# Shaping a minibinder against a Rhizorhabdus monooxygenase

The target is a protein from Rhizorhabdus annotated as an antibiotic biosynthesis monooxygenase. Its binding site combines helices, strands and a connecting loop.

Target sequence: MVYVVAELSVRPGTEAEFEAVAAELMQEVRAREPEVQLYQFTKIRGRDGVYRVIERYASEAALEKHMAEPHLRAAMEKMGPLLAARPQLEKCDPVGVA

Starting 64-residue binder: MSEEEKKRLRMMAAGLKFVRNLFEQGFLTRKKVAEYIEEMKKKKPELSPEAAEALKELEEALNQ

A model of the two together, with the target as the first chain:
Amino acid sequence: MVYVVAELSVRPGTEAEFEAVAAELMQEVRAREPEVQLYQFTKIRGRDGVYRVIERYASEAALEKHMAEPHLRAAMEKMGPLLAARPQLEKCDPVGVA
Amino acid sequence: MSEEEKKRLRMMAAGLKFVRNLFEQGFLTRKKVAEYIEEMKKKKPELSPEAAEALKELEEALNQ
């Protein structure tokens, strides 16, 4: 089991378009990738235009497969022009007793 | 150039930059990036200067 936390920042005024692409991506991941256990875009309260994507994968293999999916690439092509900064991603292990 | 064509060119550059970002942050293997580049090149796309630079930077990252 592996977690990923991503941070995405968007240009002012692009939030609605970004969130629409994010909703489509979440639907595709949930429909096509059963080994992705959690995949949720979230808004940081009080910080307009800053999002955290909270992700959990059953395995390293599931993460690697997801990162190569054509529907992820398509979403990123649409999101890229909306971003204010390069996305940052971190792999995280769970803390405590599993 | 139409607005739709301009949008397509920006999206292609953005896709290449995102693939490079994932590779550099350890989320894609060299093999997967190489496969993406080959699949993209088989389509013989017309590349804007921005997309051409993004592709060059991605190929250079693979050779590091």

Every structure and verdict here reflects a computer prediction of the interface, with nothing measured at the bench. Each candidate is built on, and compared with, the best design so far, called the reference. Substitutions are always in the binder.

## The first helix and the loop beyond it

Q: What does M11F/L28E do?

A: It is predicted to bind far worse. Phe11 touches the same target residues as methionine, Glu77 and Lys78. Glu28 gives up packing against target Met67 and Ala68 for a salt bridge to Arg73, possibly a poor exchange of nonpolar contact for charge.

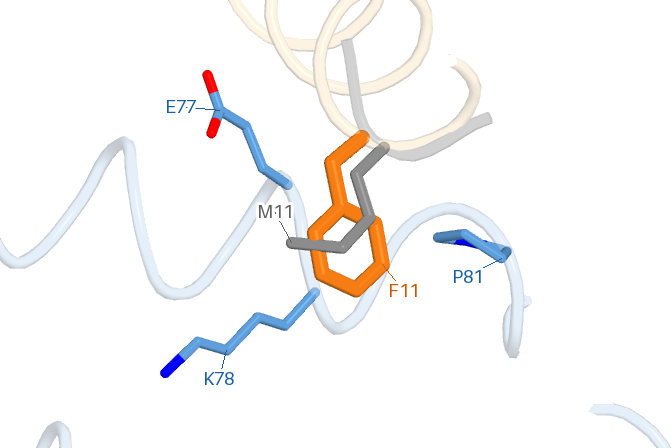
M11F beside target Glu77, Lys78 and Pro81, with the old side chain gray, the new one orange and target residues blue. Dashes in these pictures mark polar contacts in a single prediction; the description keeps to bonds found in a majority of the models.

Q: How does M11Q/M12L/F18W fare?

A: It is expected to enhance affinity greatly, and becomes the reference. Where Phe18 met only target Met76, the larger Trp18 also reaches Leu8, Met79, Gly80, Leu83 and Pro87. Gln11 adds target Pro81, while Leu12 just grazes Glu77. Filling a hydrophobic pocket is a plausible explanation, though the three substitutions share the credit.

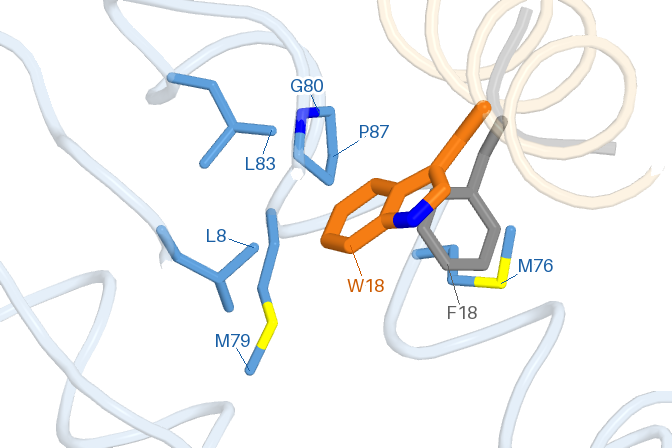
F18W among target Leu8, Met76, Met79, Gly80, Leu83 and Pro87.

Q: What about Q11K/G26Q?

A: This candidate scores far below the reference. Lys11 loses target Pro81, and binder Trp18 loses target Leu8. Gln26 keeps the backbone hydrogen bond to target Lys91, although replacing a flexible glycine may strain the loop.

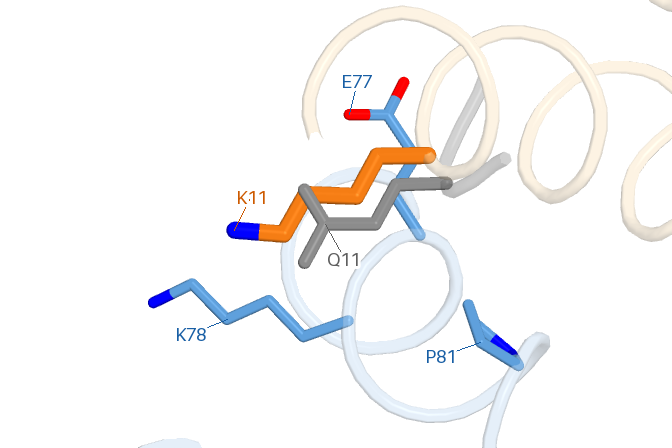
Q11K near target Glu77, Lys78 and Pro81.

Q: Where does Q25R/F27L land?

A: It is computed to be strongly unfavorable. Arg25 rests against target Leu89 but lacks glutamine's hydrogen bonds to the Pro87 and Leu89 backbone. The smaller Leu27 loses target Val4 and Glu90. Both changes may loosen the grip on the target's strand.

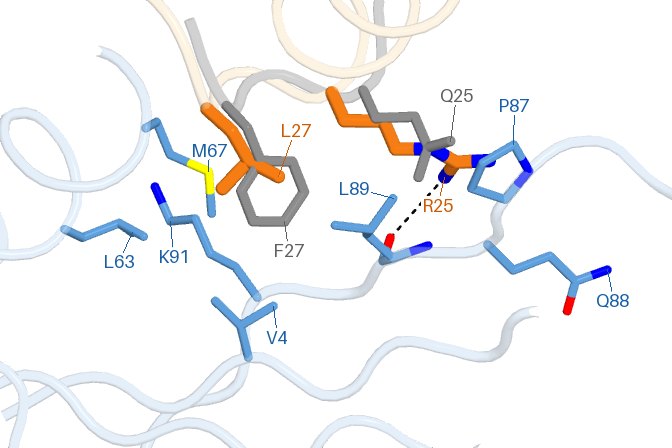
Q25R/F27L with target Val4, Met67, Pro87, Leu89 and Lys91.

Q: What follows from Q11E/W18F/K32P?

A: The set is predicted to destabilize the complex severely. Phe18 retains only target Met76 and Pro87, Glu11 loses Pro81, and Pro32 hardly reaches Ala68, which lysine lay against. The emptier pocket is a likely cost, and proline may also disturb the binder's second helix.

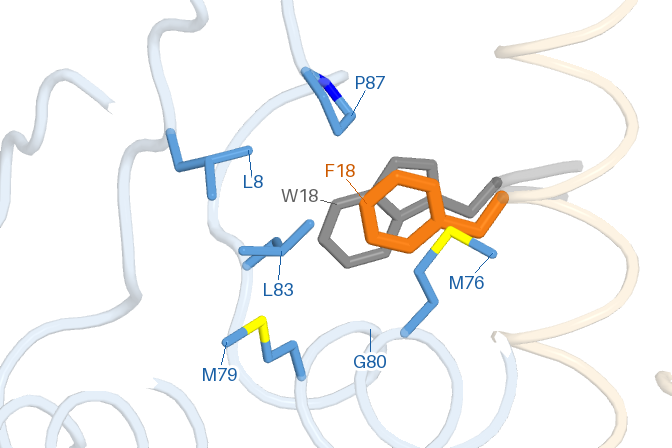
W18F amid target Leu8, Met76, Leu83 and Pro87.

## Along the target's strand and helices

Q: How does N21D/L22V/F27R compare?

A: It scores far below the reference, and no reliable bound arrangement emerges. Previously, Asn21 bonded to the target's Pro87 backbone, while Leu22 and Phe27 both covered target Met67 and Leu89. Shrinking one and charging the other probably suits that greasy surface poorly.

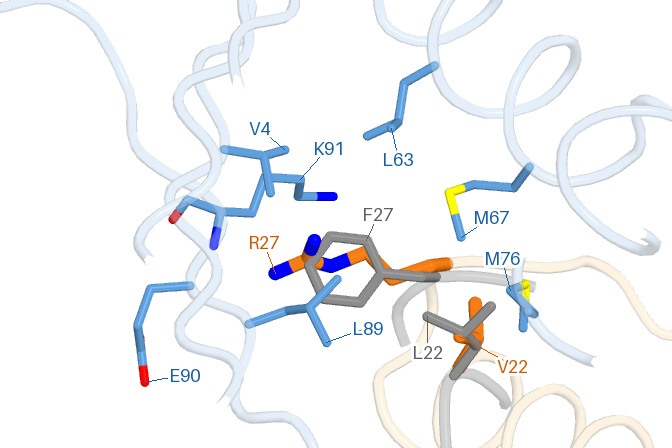
L22V/F27R with target Val4, Met67, Met76 and Leu89.

Q: What is the effect of Q25R/L28K?

A: The pair is expected to reduce affinity sharply. Arg25 bonds to target Pro87 and Gln88, but loses the Leu89 backbone bond and brings positive charge near Arg86. Lys28 replaces packing on target Met67 with a bond to its backbone. The new polar contacts apparently fail to compensate.

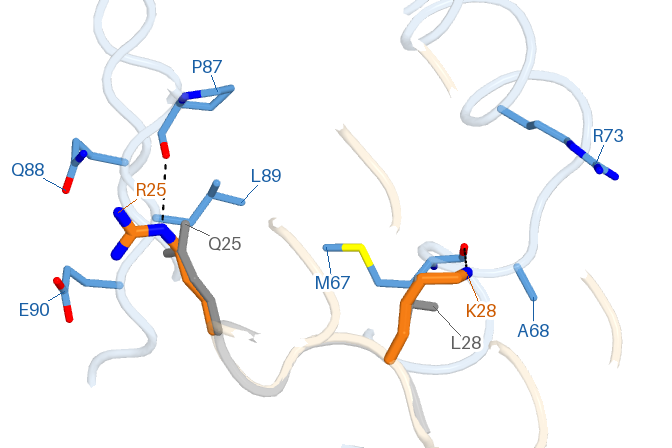
Q25R/L28K near target Met67, Pro87, Gln88 and Leu89.

Q: And Q11Y/W18Y/E24Q?

A: This one is predicted to bind much worse. Tyr18 keeps only target Met76, Tyr11 misses Pro81, and Gln24 turns a salt bridge with target Arg86 into a hydrogen bond. Like phenylalanine, tyrosine seems unable to fill the space that tryptophan occupies.

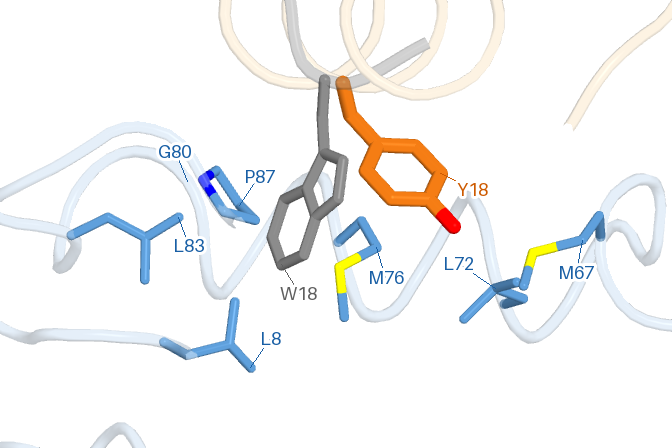
W18Y with target Leu8, Met76, Gly80, Leu83 and Pro87.

Q: What happens with Q11E/F27L?

A: The combination is computed to be highly unfavorable. Leu27 again loses target Val4 and Glu90. Glu11 loses target Pro81 and sits beside the similarly charged Glu77. Either substitution could be responsible.

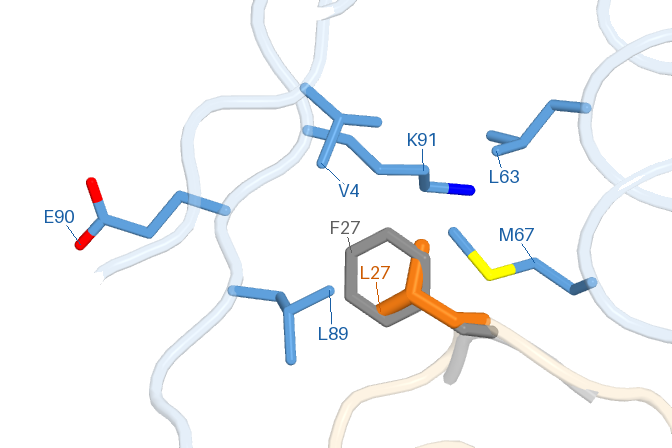
F27L against target Val4, Leu63, Met67, Leu89, Glu90 and Lys91.

Q: How is V19M/N21R judged?

A: It is predicted to destabilize the complex. Met19 touches target Arg73 as valine did. Arg21 loses asparagine's bond to the target's Pro87 backbone and crowds Arg86, whose salt bridge to binder Glu24 disappears. Charge repulsion is a reasonable suspect.

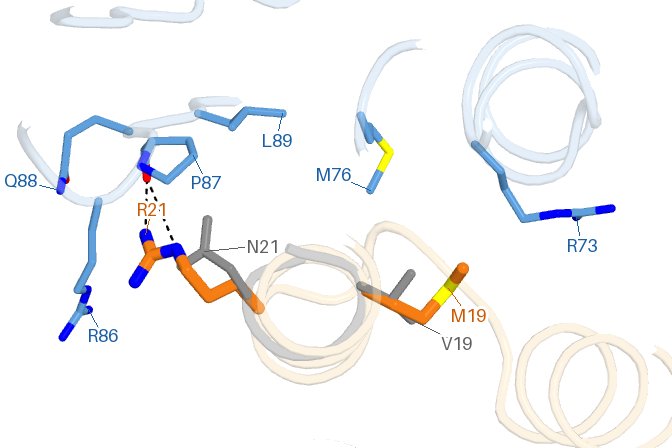
V19M/N21R near target Arg73, Arg86 and Pro87.

## The second helix and the rim of the site

Q: What does L9A/K32T bring?

A: It scores above the reference and is carried forward. Position 9 has no lasting target contact before or after, and Thr32 meets target Ala68 just as lysine did, so the direct contacts explain little. Elsewhere, binder Arg8 gains a salt bridge and Tyr36 a hydrogen bond to target Glu77, while a few other contacts fade. The helices may settle differently.

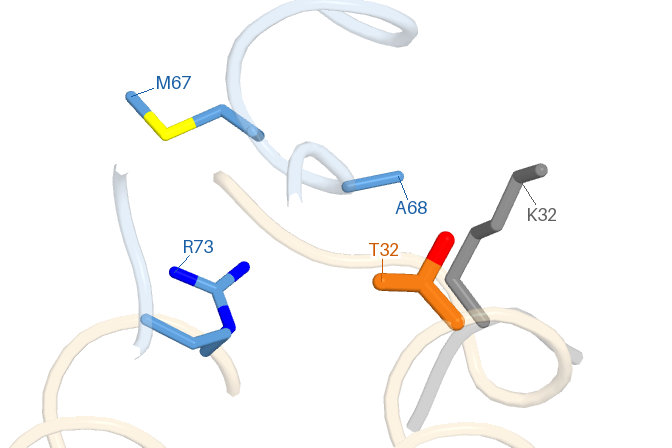
K32T beside target Met67, Ala68 and Arg73.

Q: How does L12R/F27Y/Y36D turn out?

A: It is expected to reduce affinity. Arg12 and Asp36 form salt bridges with target Glu77 and Arg73, respectively, but Tyr36's bond to Glu77 is gone. Tyr27 adds hydrogen bonds to the target backbone from Leu89 to Lys91, while losing packing on Val4 and Glu90. The added polar contacts may not repay the cost of shedding water.

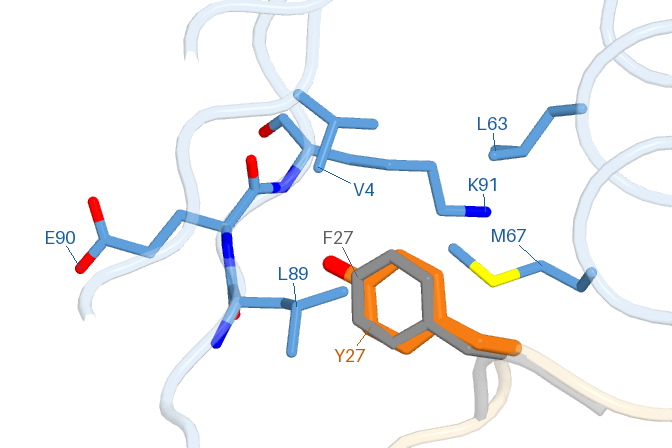
F27Y with target Val4, Leu89, Glu90 and Lys91.

Q: What comes of N21A/L28M?

A: The pair is predicted to bind better, making it the new reference. Ala21 still touches target Arg86 but drops the Pro87 backbone bond, which therefore looks dispensable. Met28 keeps leucine's contact with target Met67. Nearby, binder Gly26 regains its bond to target Lys91, and Thr29 meets target Glu64. Alanine's helix preference or a better-seated loop could account for the gain.

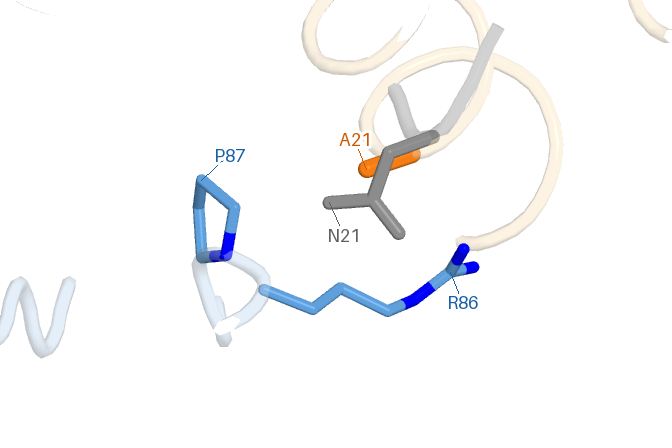
N21A next to target Arg86 and Pro87.

## The binder loop and its neighbors

Q: Where does F27I/L47M stand?

A: It scores about level with the reference, which stays. Ile27 loses target Val4 but holds Met67, Leu89, Glu90 and Lys91. Position 47 makes no consistent target contact either way. This suggests that neither an aromatic ring nor the Val4 contact is essential.

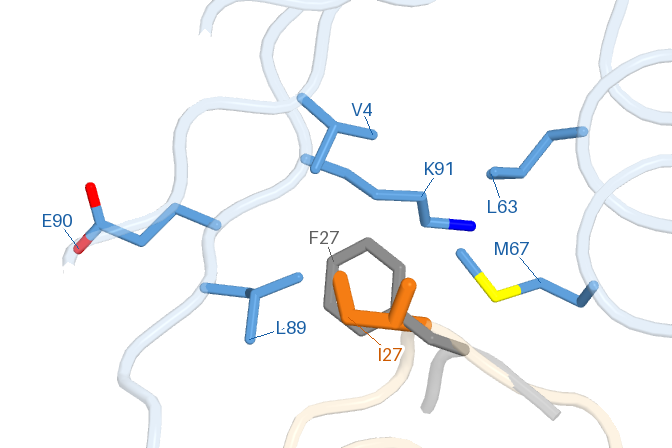
F27I against target Val4, Met67, Leu89, Glu90 and Lys91.

Q: What does A14I/F27Q change?

A: It is computed to be very unfavorable, and the binder cannot be placed with confidence. Ala14 had fitted against target Gly80 and Pro81, where isoleucine may be too bulky. Gln27 puts a polar group where phenylalanine covered target Met67 and Leu89.

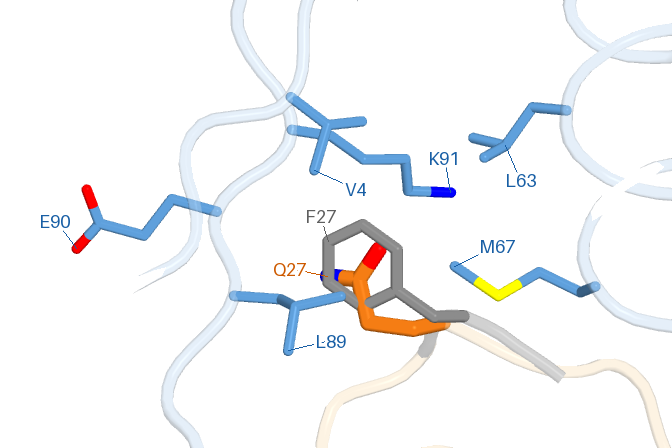
F27Q with target Val4, Met67, Leu89 and Lys91.

Q: How does Q25P/G26P perform?

A: It is predicted to destabilize the complex markedly. Pro26 preserves the backbone bond to target Lys91, but Pro25 loses both of glutamine's bonds to the target backbone. Binder Ala21 and Glu24 also release target Arg86. Consecutive prolines probably distort the end of the helix.

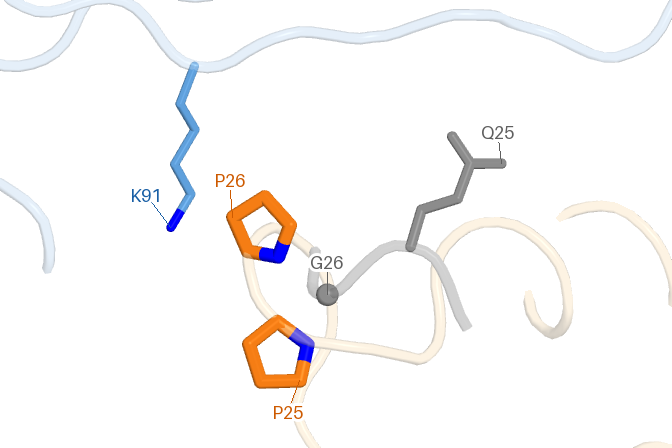
Q25P/G26P near target Lys91, with the old binder overlaid on the new pose.

## What this target asks of a binder

The best design combines M11Q/M12L/F18W, L9A/K32T and N21A/L28M. It is predicted to bind far better than the start, with a confidently modelled interface.

Final sequence: MSEEEKKRARQLAAGLKWVRALFEQGFMTRKTVAEYIEEMKKKKPELSPEAAEALKELEEALNQ

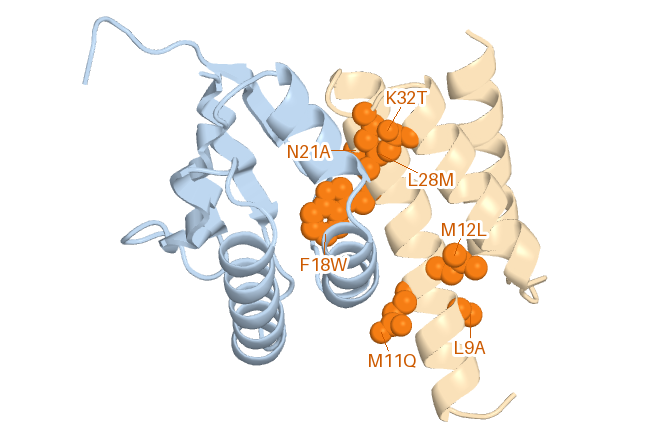
The final complex, with the target pale blue, the binder pale orange and side chains that differ from the start as orange spheres.

Since substitutions came in groups, individual preferences remain inferences. The predictions favor two hydrophobic anchors on the binder: tryptophan at 18, reaching target Leu8, Met76 and Leu83, and phenylalanine or isoleucine at 27, over target Met67 and Leu89. Leu22 and Met28 extend that nonpolar surface, while small alanines suit positions 14 and 21.

Around this core, the predictions favor binder Gln11 against target Pro81, Gln25 bonding to the target backbone, and Gly26 by target Lys91. Binder Glu24 pairs with target Arg86, Thr32 rests on target Ala68, and binder Arg8 and Tyr36 engage target Glu77.

They disfavor smaller rings at binder position 18, leucine or polar residues at 27, charge at 28, arginine near target Arg86, and prolines at 25 and 26. Extra salt bridges do not appear to make up for lost hydrophobic fit.